Engineer: The target is a HicB-like antitoxin domain-containing protein from Ignavibacteria: MNDYLIVIEKTKTGFSAFSPDFPGCIATGKTKKDVERKINDALEFHIEGLKLEGESIPSPRSYSIYKKLSNEKRKTRVV

The starting binder is a nanobody: QVQLQESGGGLVQAGGSLRLSCAASGSTFNIRIMGWYRQAPGKEREFVAGIWRRGLADYADSVKGRFTISRDNAKNTVYLQMNSLKPEDTAVYYCAVDTKDGGGPASFFGLGAHYWGQGTQVTVSS

Predicted complex (target, then binder):
Amino acid sequence: MNDYLIVIEKTKTGFSAFSPDFPGCIATGKTKKDVERKINDALEFHIEGLKLEGESIPSPRSYSIYKKLSNEKRKTRVV
Amino acid sequence: QVQLQESGGGLVQAGGSLRLSCAASGSTFNIRIMGWYRQAPGKEREFVAGIWRRGLADYADSVKGRFTISRDNAKNTVYLQMNSLKPEDTAVYYCAVDTKDGGGPASFFGLGAHYWGQGTQVTVSS
Repeated sequence: MNDYLIVIEKTKTGFSAFSPDFPGCIATGKTKKDVERKINDALEFHIEGLKLEGESIPSPRSYSIYKKLSNEKRKTRVV
Repeated sequence: QVQLQESGGGLVQAGGSLRLSCAASGSTFNIRIMGWYRQAPGKEREFVAGIWRRGLADYADSVKGRFTISRDNAKNTVYLQMNSLKPEDTAVYYCAVDTKDGGGPASFFGLGAHYWGQGTQVTVSS
């Protein structure tokens, strides 16, 4: 249906993952593969529960980019 | 504002059983998911089980088939029946709830819950 952003972050003991469109839907794991599987399961659990309760499912509103930055300081335009 | 009170922890021999309870009080009207997390010394806090108001439940792989989550919506109470306990289950078990409107900042850096209990120790001896 929709593509949701998943963010995976390093932690001191492994990894964590979340989706910005589903606050409170988080997973942790020892490897990237482990945490990716777990966050997928958590998202399915949240979506299934929202459907069961008759509540709306959040639309994807999150995107990511990767930007190569120079060694010089930049002025960031605030929108 | 939601307050959570866990009970039922303790010391048990491997293969034994314990039942944890957690009662929610305060502004409980928007509680959607109730559940349990656990943290062993030196390890990250991990999801154990969660249950939606209408009964949809999920479990960590490590506890499937041994633990059962249930809830009593009239009492705003969640239960965790823990059977076939192993020494690896030794941890502090935290009750946690998720609410629709969030009573404060969402804990998206934590384990996905908005409110947490103080924790109850479960120790499984070999």

Where do they meet?

Analyst: Mainly along a target helix. The binder's CDR2 loop gathers Trp52, Leu56 and Asp58 around target Phe45, while binder Arg32 and Arg53 form salt bridges with target Glu55 and Glu53, respectively. Numbering runs sequentially along each chain, not by an antibody scheme. All structures and binding effects here are computed predictions, not laboratory measurements.

Engineer: The first trial makes the binder swaps Ala57→Thr and Phe109→Tyr. What happens?

Analyst: Ala57 in CDR2 grazes target Phe45, and Phe109 in CDR3 grazes target Ile26. Predicted binding is essentially unchanged, so the start remains the working design. Tyr109 finds no steady partner, and binder Arg32 and Asp61 lose their salt bridges.

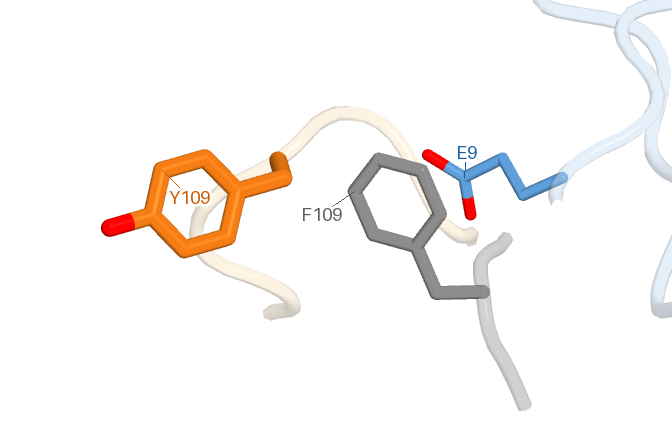
Phe109→Tyr with target Glu9, the old binder laid onto the new pose; old side chains are gray, new ones orange and target residues blue. These views use one predicted model apiece and draw its polar contacts as dashes; the text follows the consensus of the predictions, so the two can differ.

Engineer: What about Trp52→Tyr with Ala57→Thr?

Analyst: Trp52 lies across target Phe45, His46, Gly49, Leu50 and Glu53, while Ala57 brushes Phe45. The pair is predicted to be harmful and is dropped. No reliable pose emerges. Since Thr57 is tolerated in the previous trial, the smaller ring probably covers this helix less well.

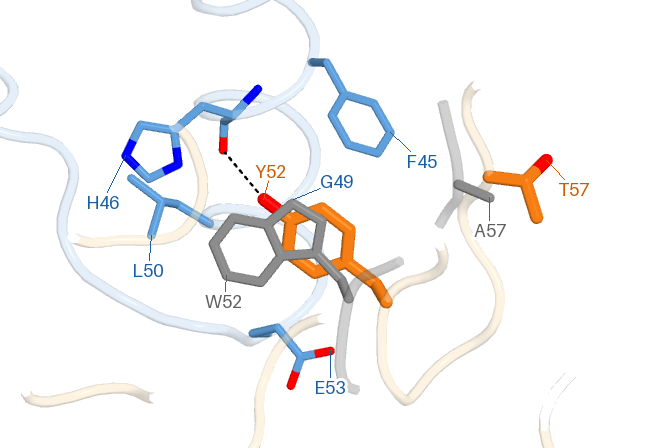
Trp52→Tyr and Ala57→Thr with target Phe45, His46, Gly49, Leu50 and Glu53.

Engineer: And Arg54→Lys, Gly104→Pro and Phe109→Tyr?

Analyst: Arg54 hydrogen-bonds with target Leu52 and Glu53, Gly104 has no steady contact, and Phe109 skims target Ile26. Predicted binding is stronger, making this the working design. Lys54 loses the Leu52 bond but touches both neighbors, and Tyr109 now meets target Asp41 and Ala42. Pro104 has no partner but may stiffen CDR3. No single swap can be credited.

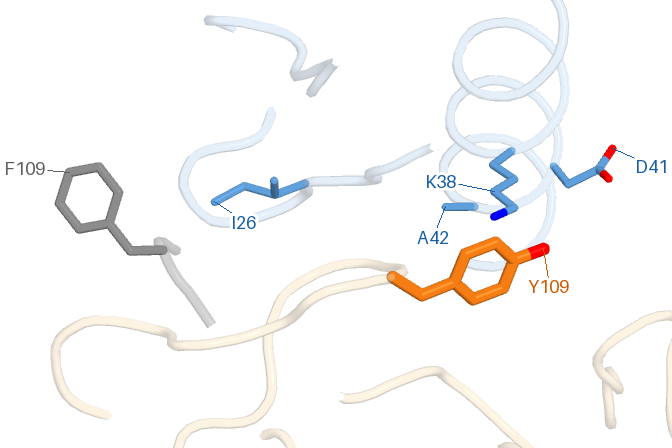
Phe109→Tyr with target Ile26, Lys38, Asp41 and Ala42, the old binder laid onto the new pose.

Engineer: How do Leu111→Phe and Gly112→Pro fare?

Analyst: In CDR3, Leu111 just reaches target Gly24, and Gly112 touches nothing consistently. Together they are predicted to boost binding, and both stay. Phe111 rests against target Phe45, and Pro112 against target Gly24, Cys25 and His46, plausibly filling space between the target's loop and helix.

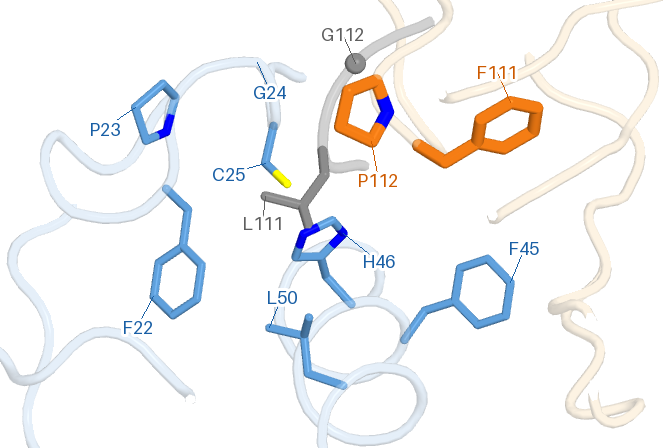
Leu111→Phe and Gly112→Pro with target residues including Gly24, Cys25, Phe45 and His46.

Engineer: What of Ala106→Ser and Phe108→Tyr?

Analyst: These CDR3 residues brush target Gly24 and Ile26, respectively. The swaps are predicted to be harmless but are not adopted. Neither new hydroxyl finds a steady partner, and binder Phe111 slips from target Phe45 without evident cost.

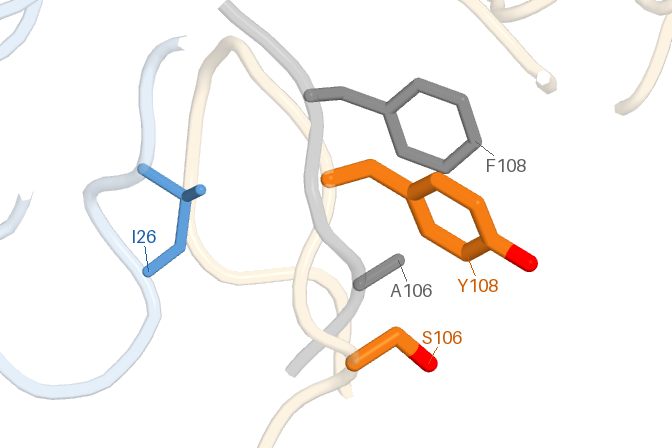
Ala106→Ser and Phe108→Tyr with target Ile26.

Engineer: Take Leu56→Ile, Asp58→Lys, Ser107→Asn and Phe111→Val. What follows?

Analyst: Leu56, Asp58 and Phe111 surround target Phe45, with Leu56 also on target Glu48 and Ser107 grazing target Ile26. Predicted binding is weaker, so none stays. The Phe45 contacts survive, but binder Tyr109 loses target Ala27, and its backbone bond to Ile26 passes to binder Gly110. That rearrangement or valine's smaller surface may contribute.

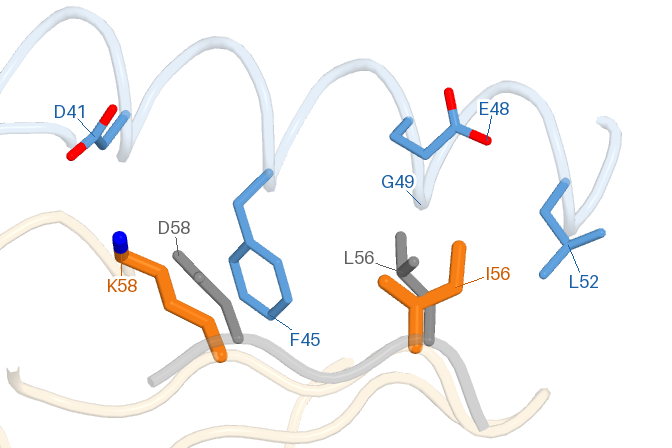
Leu56→Ile and Asp58→Lys with target Asp41, Phe45, Glu48, Gly49 and Leu52.

Engineer: And Ala57→Thr, Asp58→Asn, Ala106→Ser and Phe108→Tyr?

Analyst: Asp58 leans on target Phe45, while the others make only glancing contacts. The set is predicted to be advantageous and is carried forward. Asn58 keeps Phe45 and hydrogen-bonds to target Asp41, although binder Phe111 loosens. A neutral amide may relieve repulsion between the two aspartates, but the trial does not isolate that swap.

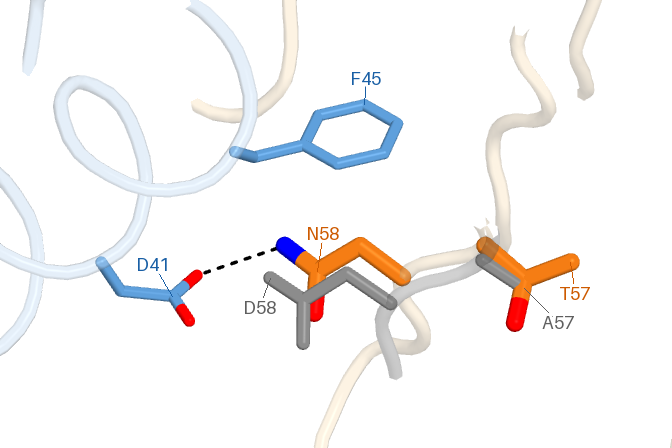
Asp58→Asn and Ala57→Thr with target Asp41 and Phe45.

Engineer: What comes of Leu56→Ser and Tyr109→Glu?

Analyst: Leu56 covers target Phe45 and Glu48. Tyr109 contacts target Ala27, Lys38 and Ala42 and hydrogen-bonds to Asp41. Predicted binding is far weaker, and the working design stands. Ser56 hardly reaches the helix, Glu109 bonds to target Thr28 instead, and binder Asn58 loses its Asp41 bond. Lost nonpolar coverage and added charge near Asp41 are plausible causes.

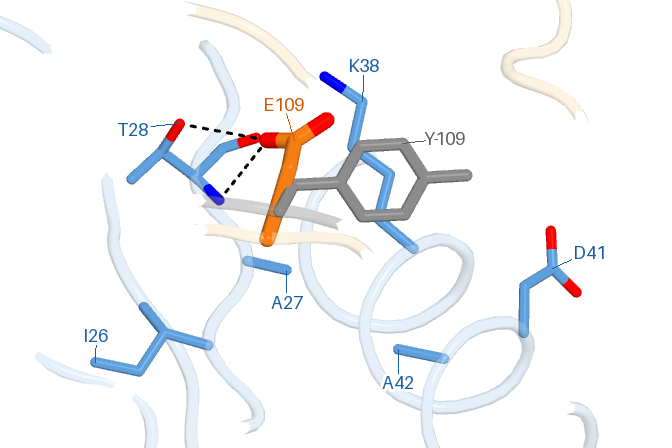
Tyr109→Glu with target Ile26, Ala27, Thr28, Lys38, Asp41 and Ala42.

Engineer: How about Arg53→Asp, Asn58→Gln, Tyr108→Asn and Phe111→Glu?

Analyst: Arg53's backbone bonds to target Glu53, Asn58 bonds to target Asp41, and both rings skim target Gly24. The combination is predicted to be severely damaging and is discarded. There is no dependable pose to interpret, though two new acids may be repelled by this acidic site.

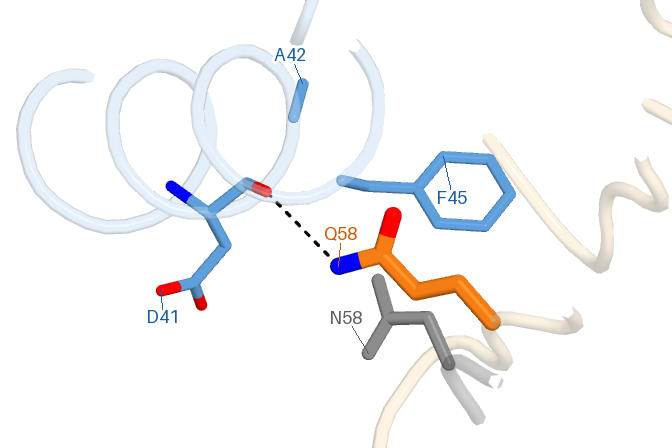
Asn58→Gln with target Asp41, Ala42 and Phe45.

Engineer: And Trp52→Thr, Ser107→Phe, Phe111→Ala and Pro112→Ser?

Analyst: Trp52 spans the helix and bonds to target Phe45's backbone, Pro112 sits against target Gly24, Cys25 and His46, and the others touch lightly. These swaps are predicted to diminish binding sharply and are rejected. The binder cannot be placed with confidence, perhaps because so much nonpolar surface disappears.

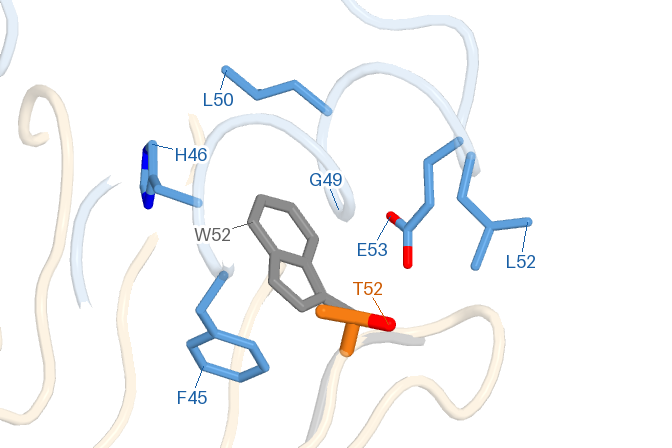
Trp52→Thr with target residues including Phe45, His46 and Leu50, the variant laid onto the earlier pose.

Engineer: What do Gly50→Lys, Ile51→Leu, Leu56→Ile and Tyr108→Ser do?

Analyst: Gly50 and Ile51 lie at the edge of target Phe45, Leu56 presses against it, and Tyr108 brushes target Gly24 and Ile26. Predicted binding is much weaker, so nothing is kept. The pose is uncertain. Lysine might crowd a spot where glycine fits, but no contacts establish that.

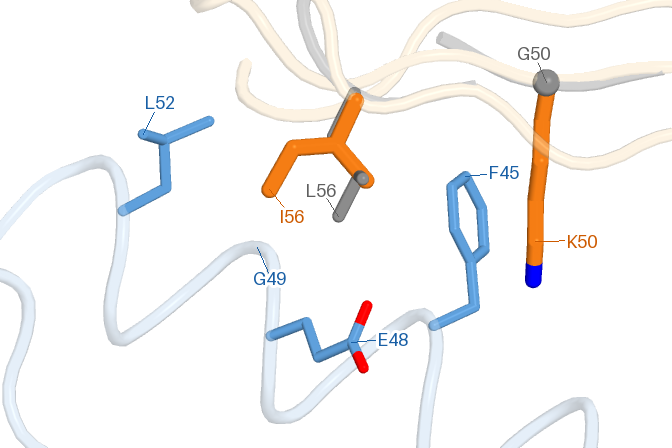
Leu56→Ile and Gly50→Lys with target Phe45, Glu48, Gly49 and Leu52, the variant laid onto the earlier pose.

Engineer: What about Asn30→Ser, Gly103→Ser, Pro105→Asp and Ala113→Val?

Analyst: Asn30 is in CDR1 and the rest in CDR3. Only Pro105 has a steady partner, target Gly24. The set is predicted to be helpful and joins the working design. The new residues contact little, but binder Pro104 now meets target Pro23 and Gly24, and binder Phe111 regains target Phe45. The benefit may come indirectly, through CDR3's shape.

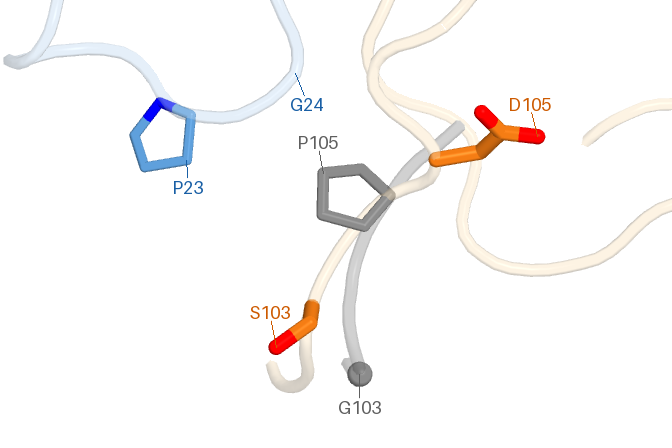
Pro105→Asp and Gly103→Ser with target Pro23 and Gly24.

Engineer: And Phe29→Ser, Ser103→Thr and Asp105→Glu?

Analyst: Phe29 in CDR1 and Ser103 lack steady contacts, and Asp105 grazes target Gly24. The swaps are predicted to be tolerated, without gain, and are left out. Contacts stay the same, probably because these side chains are peripheral.

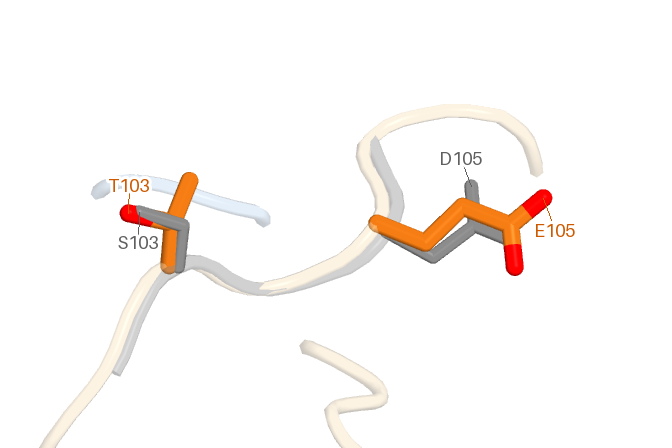
Asp105→Glu and Ser103→Thr, with no target residue close enough to draw.

Engineer: How do Ile51→Ala, Ser106→Gly, Tyr109→Leu and Phe111→Asp fare?

Analyst: Ile51 and Ser106 touch lightly, whereas Tyr109 bonds to target Asp41 and Phe111 lies against target Phe45. This trial is predicted to be very harmful and is set aside. The pose shifts, Gly106's backbone bonds to target Arg61, and Leu109 and Asp111 have no steady partners. Losing both rings may unseat CDR3.

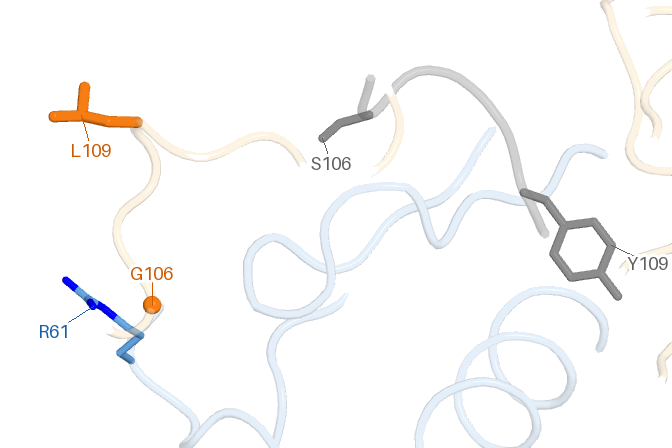
Tyr109→Leu and Ser106→Gly with target Arg61, the old binder laid onto the new pose.

Engineer: What of Leu56→Ile, Ser106→Phe, Tyr109→Ile and Gly110→Gln?

Analyst: Leu56 meets target Phe45 and Glu48, Tyr109 spans target Ala27 and the helix, and Ser106 and Gly110 skim target Ile26. Predicted binding is far weaker, and the swaps are dropped. Phe106 gains target Pro23 and Gln110 makes a backbone bond with Ile26, but binder positions 58 and 109 both lose their bonds to target Asp41. The gains apparently cannot compensate.

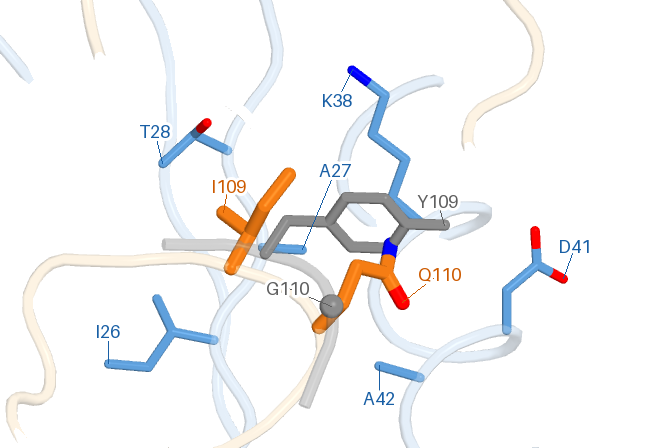
Tyr109→Ile and Gly110→Gln with target residues including Ile26, Ala27, Asp41 and Ala42.

Engineer: And Phe111→Asp with Pro112→Ile?

Analyst: Phe111 contacts target Phe45, and Pro112 target Gly24, Cys25 and His46. The pair is predicted to diminish binding greatly, so neither stays. In a shifted pose, Asp111 has no steady contact, while Ile112 leaves His46 and adds target Phe18 and Ile26. A charge probably suits this nonpolar patch poorly, and proline's rigidity may also be missed.

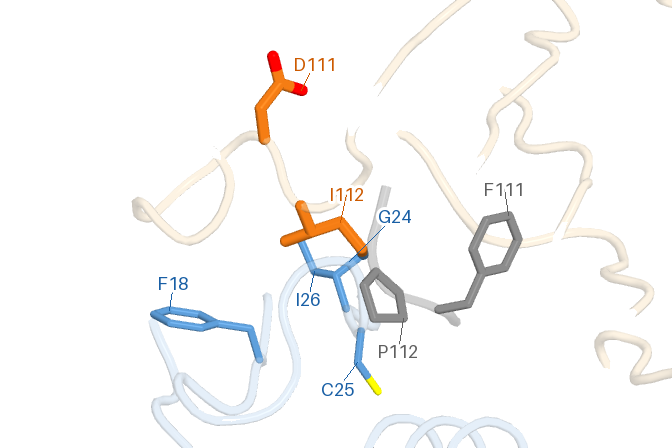
Pro112→Ile and Phe111→Asp with target Phe18, Gly24, Cys25 and Ile26, the old binder laid onto the new pose.

Engineer: What happens with Ser107→Tyr and Tyr109→Trp?

Analyst: Ser107 brushes target Ile26, and Tyr109 engages target Ala27, Lys38, Asp41 and Ala42. Predicted binding is weaker, leaving the working design in place. Tyr107 settles against Ile26. Trp109 keeps Ala27 and Lys38 and adds a backbone bond to Ile26, but loses Ala42 and the Asp41 bond. Extra bulk seemingly cannot replace tyrosine's hydroxyl.

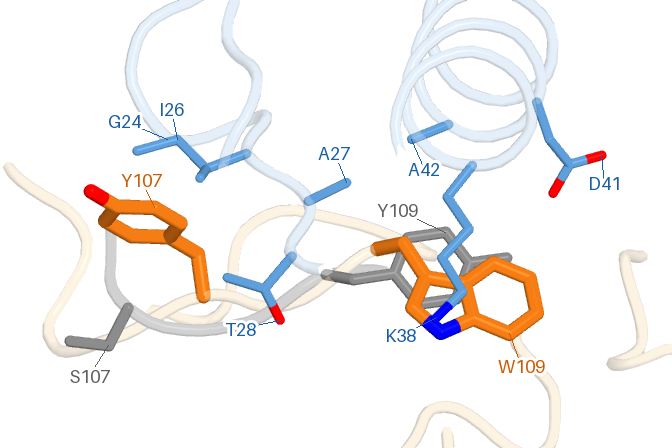
Tyr109→Trp and Ser107→Tyr with target residues including Ile26, Ala27, Lys38 and Asp41.

Engineer: Which design comes out best?

Analyst: The working design from the twelfth trial, whose predicted binding is far stronger than the start's, with a confidently modelled interface: QVQLQESGGGLVQAGGSLRLSCAASGSTFSIRIMGWYRQAPGKEREFVAGIWRKGLTNYADSVKGRFTISRDNAKNTVYLQMNSLKPEDTAVYYCAVDTKDGSPDSSYYGFPVHYWGQGTQVTVSS

It carries Asn30→Ser, Arg54→Lys, Ala57→Thr, Asp58→Asn, Gly103→Ser, Gly104→Pro, Pro105→Asp, Ala106→Ser, Phe108→Tyr, Phe109→Tyr, Leu111→Phe, Gly112→Pro and Ala113→Val.

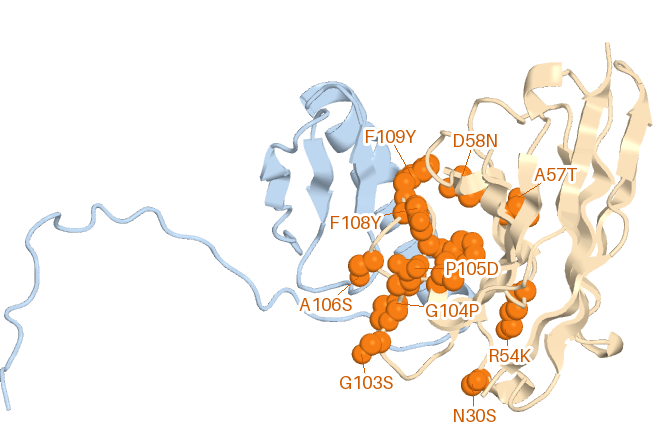
The whole final complex, target pale blue and binder pale orange, with side chains that differ from the start as orange spheres.

Engineer: So what does this target want from a binder?

Analyst: The predictions favor nonpolar cover around target Phe45, supplied by the binder's broad Trp52 ring, Ile33, Leu56 and Phe111. They favor neutral hydrogen-bond donors for target Asp41, namely binder Asn58 and Tyr109, and binder prolines at 104 and 112 against the loop around target Gly24. Positive binder residues Arg53 and Lys100 complement target Glu53 and Glu55.

They disfavor shrinking binder Trp52, replacing Tyr109 or Pro112, and placing acids at binder positions 53, 109 or 111, although peripheral position 105 accepts one. Because every trial combines swaps, these preferences for individual positions remain inferences.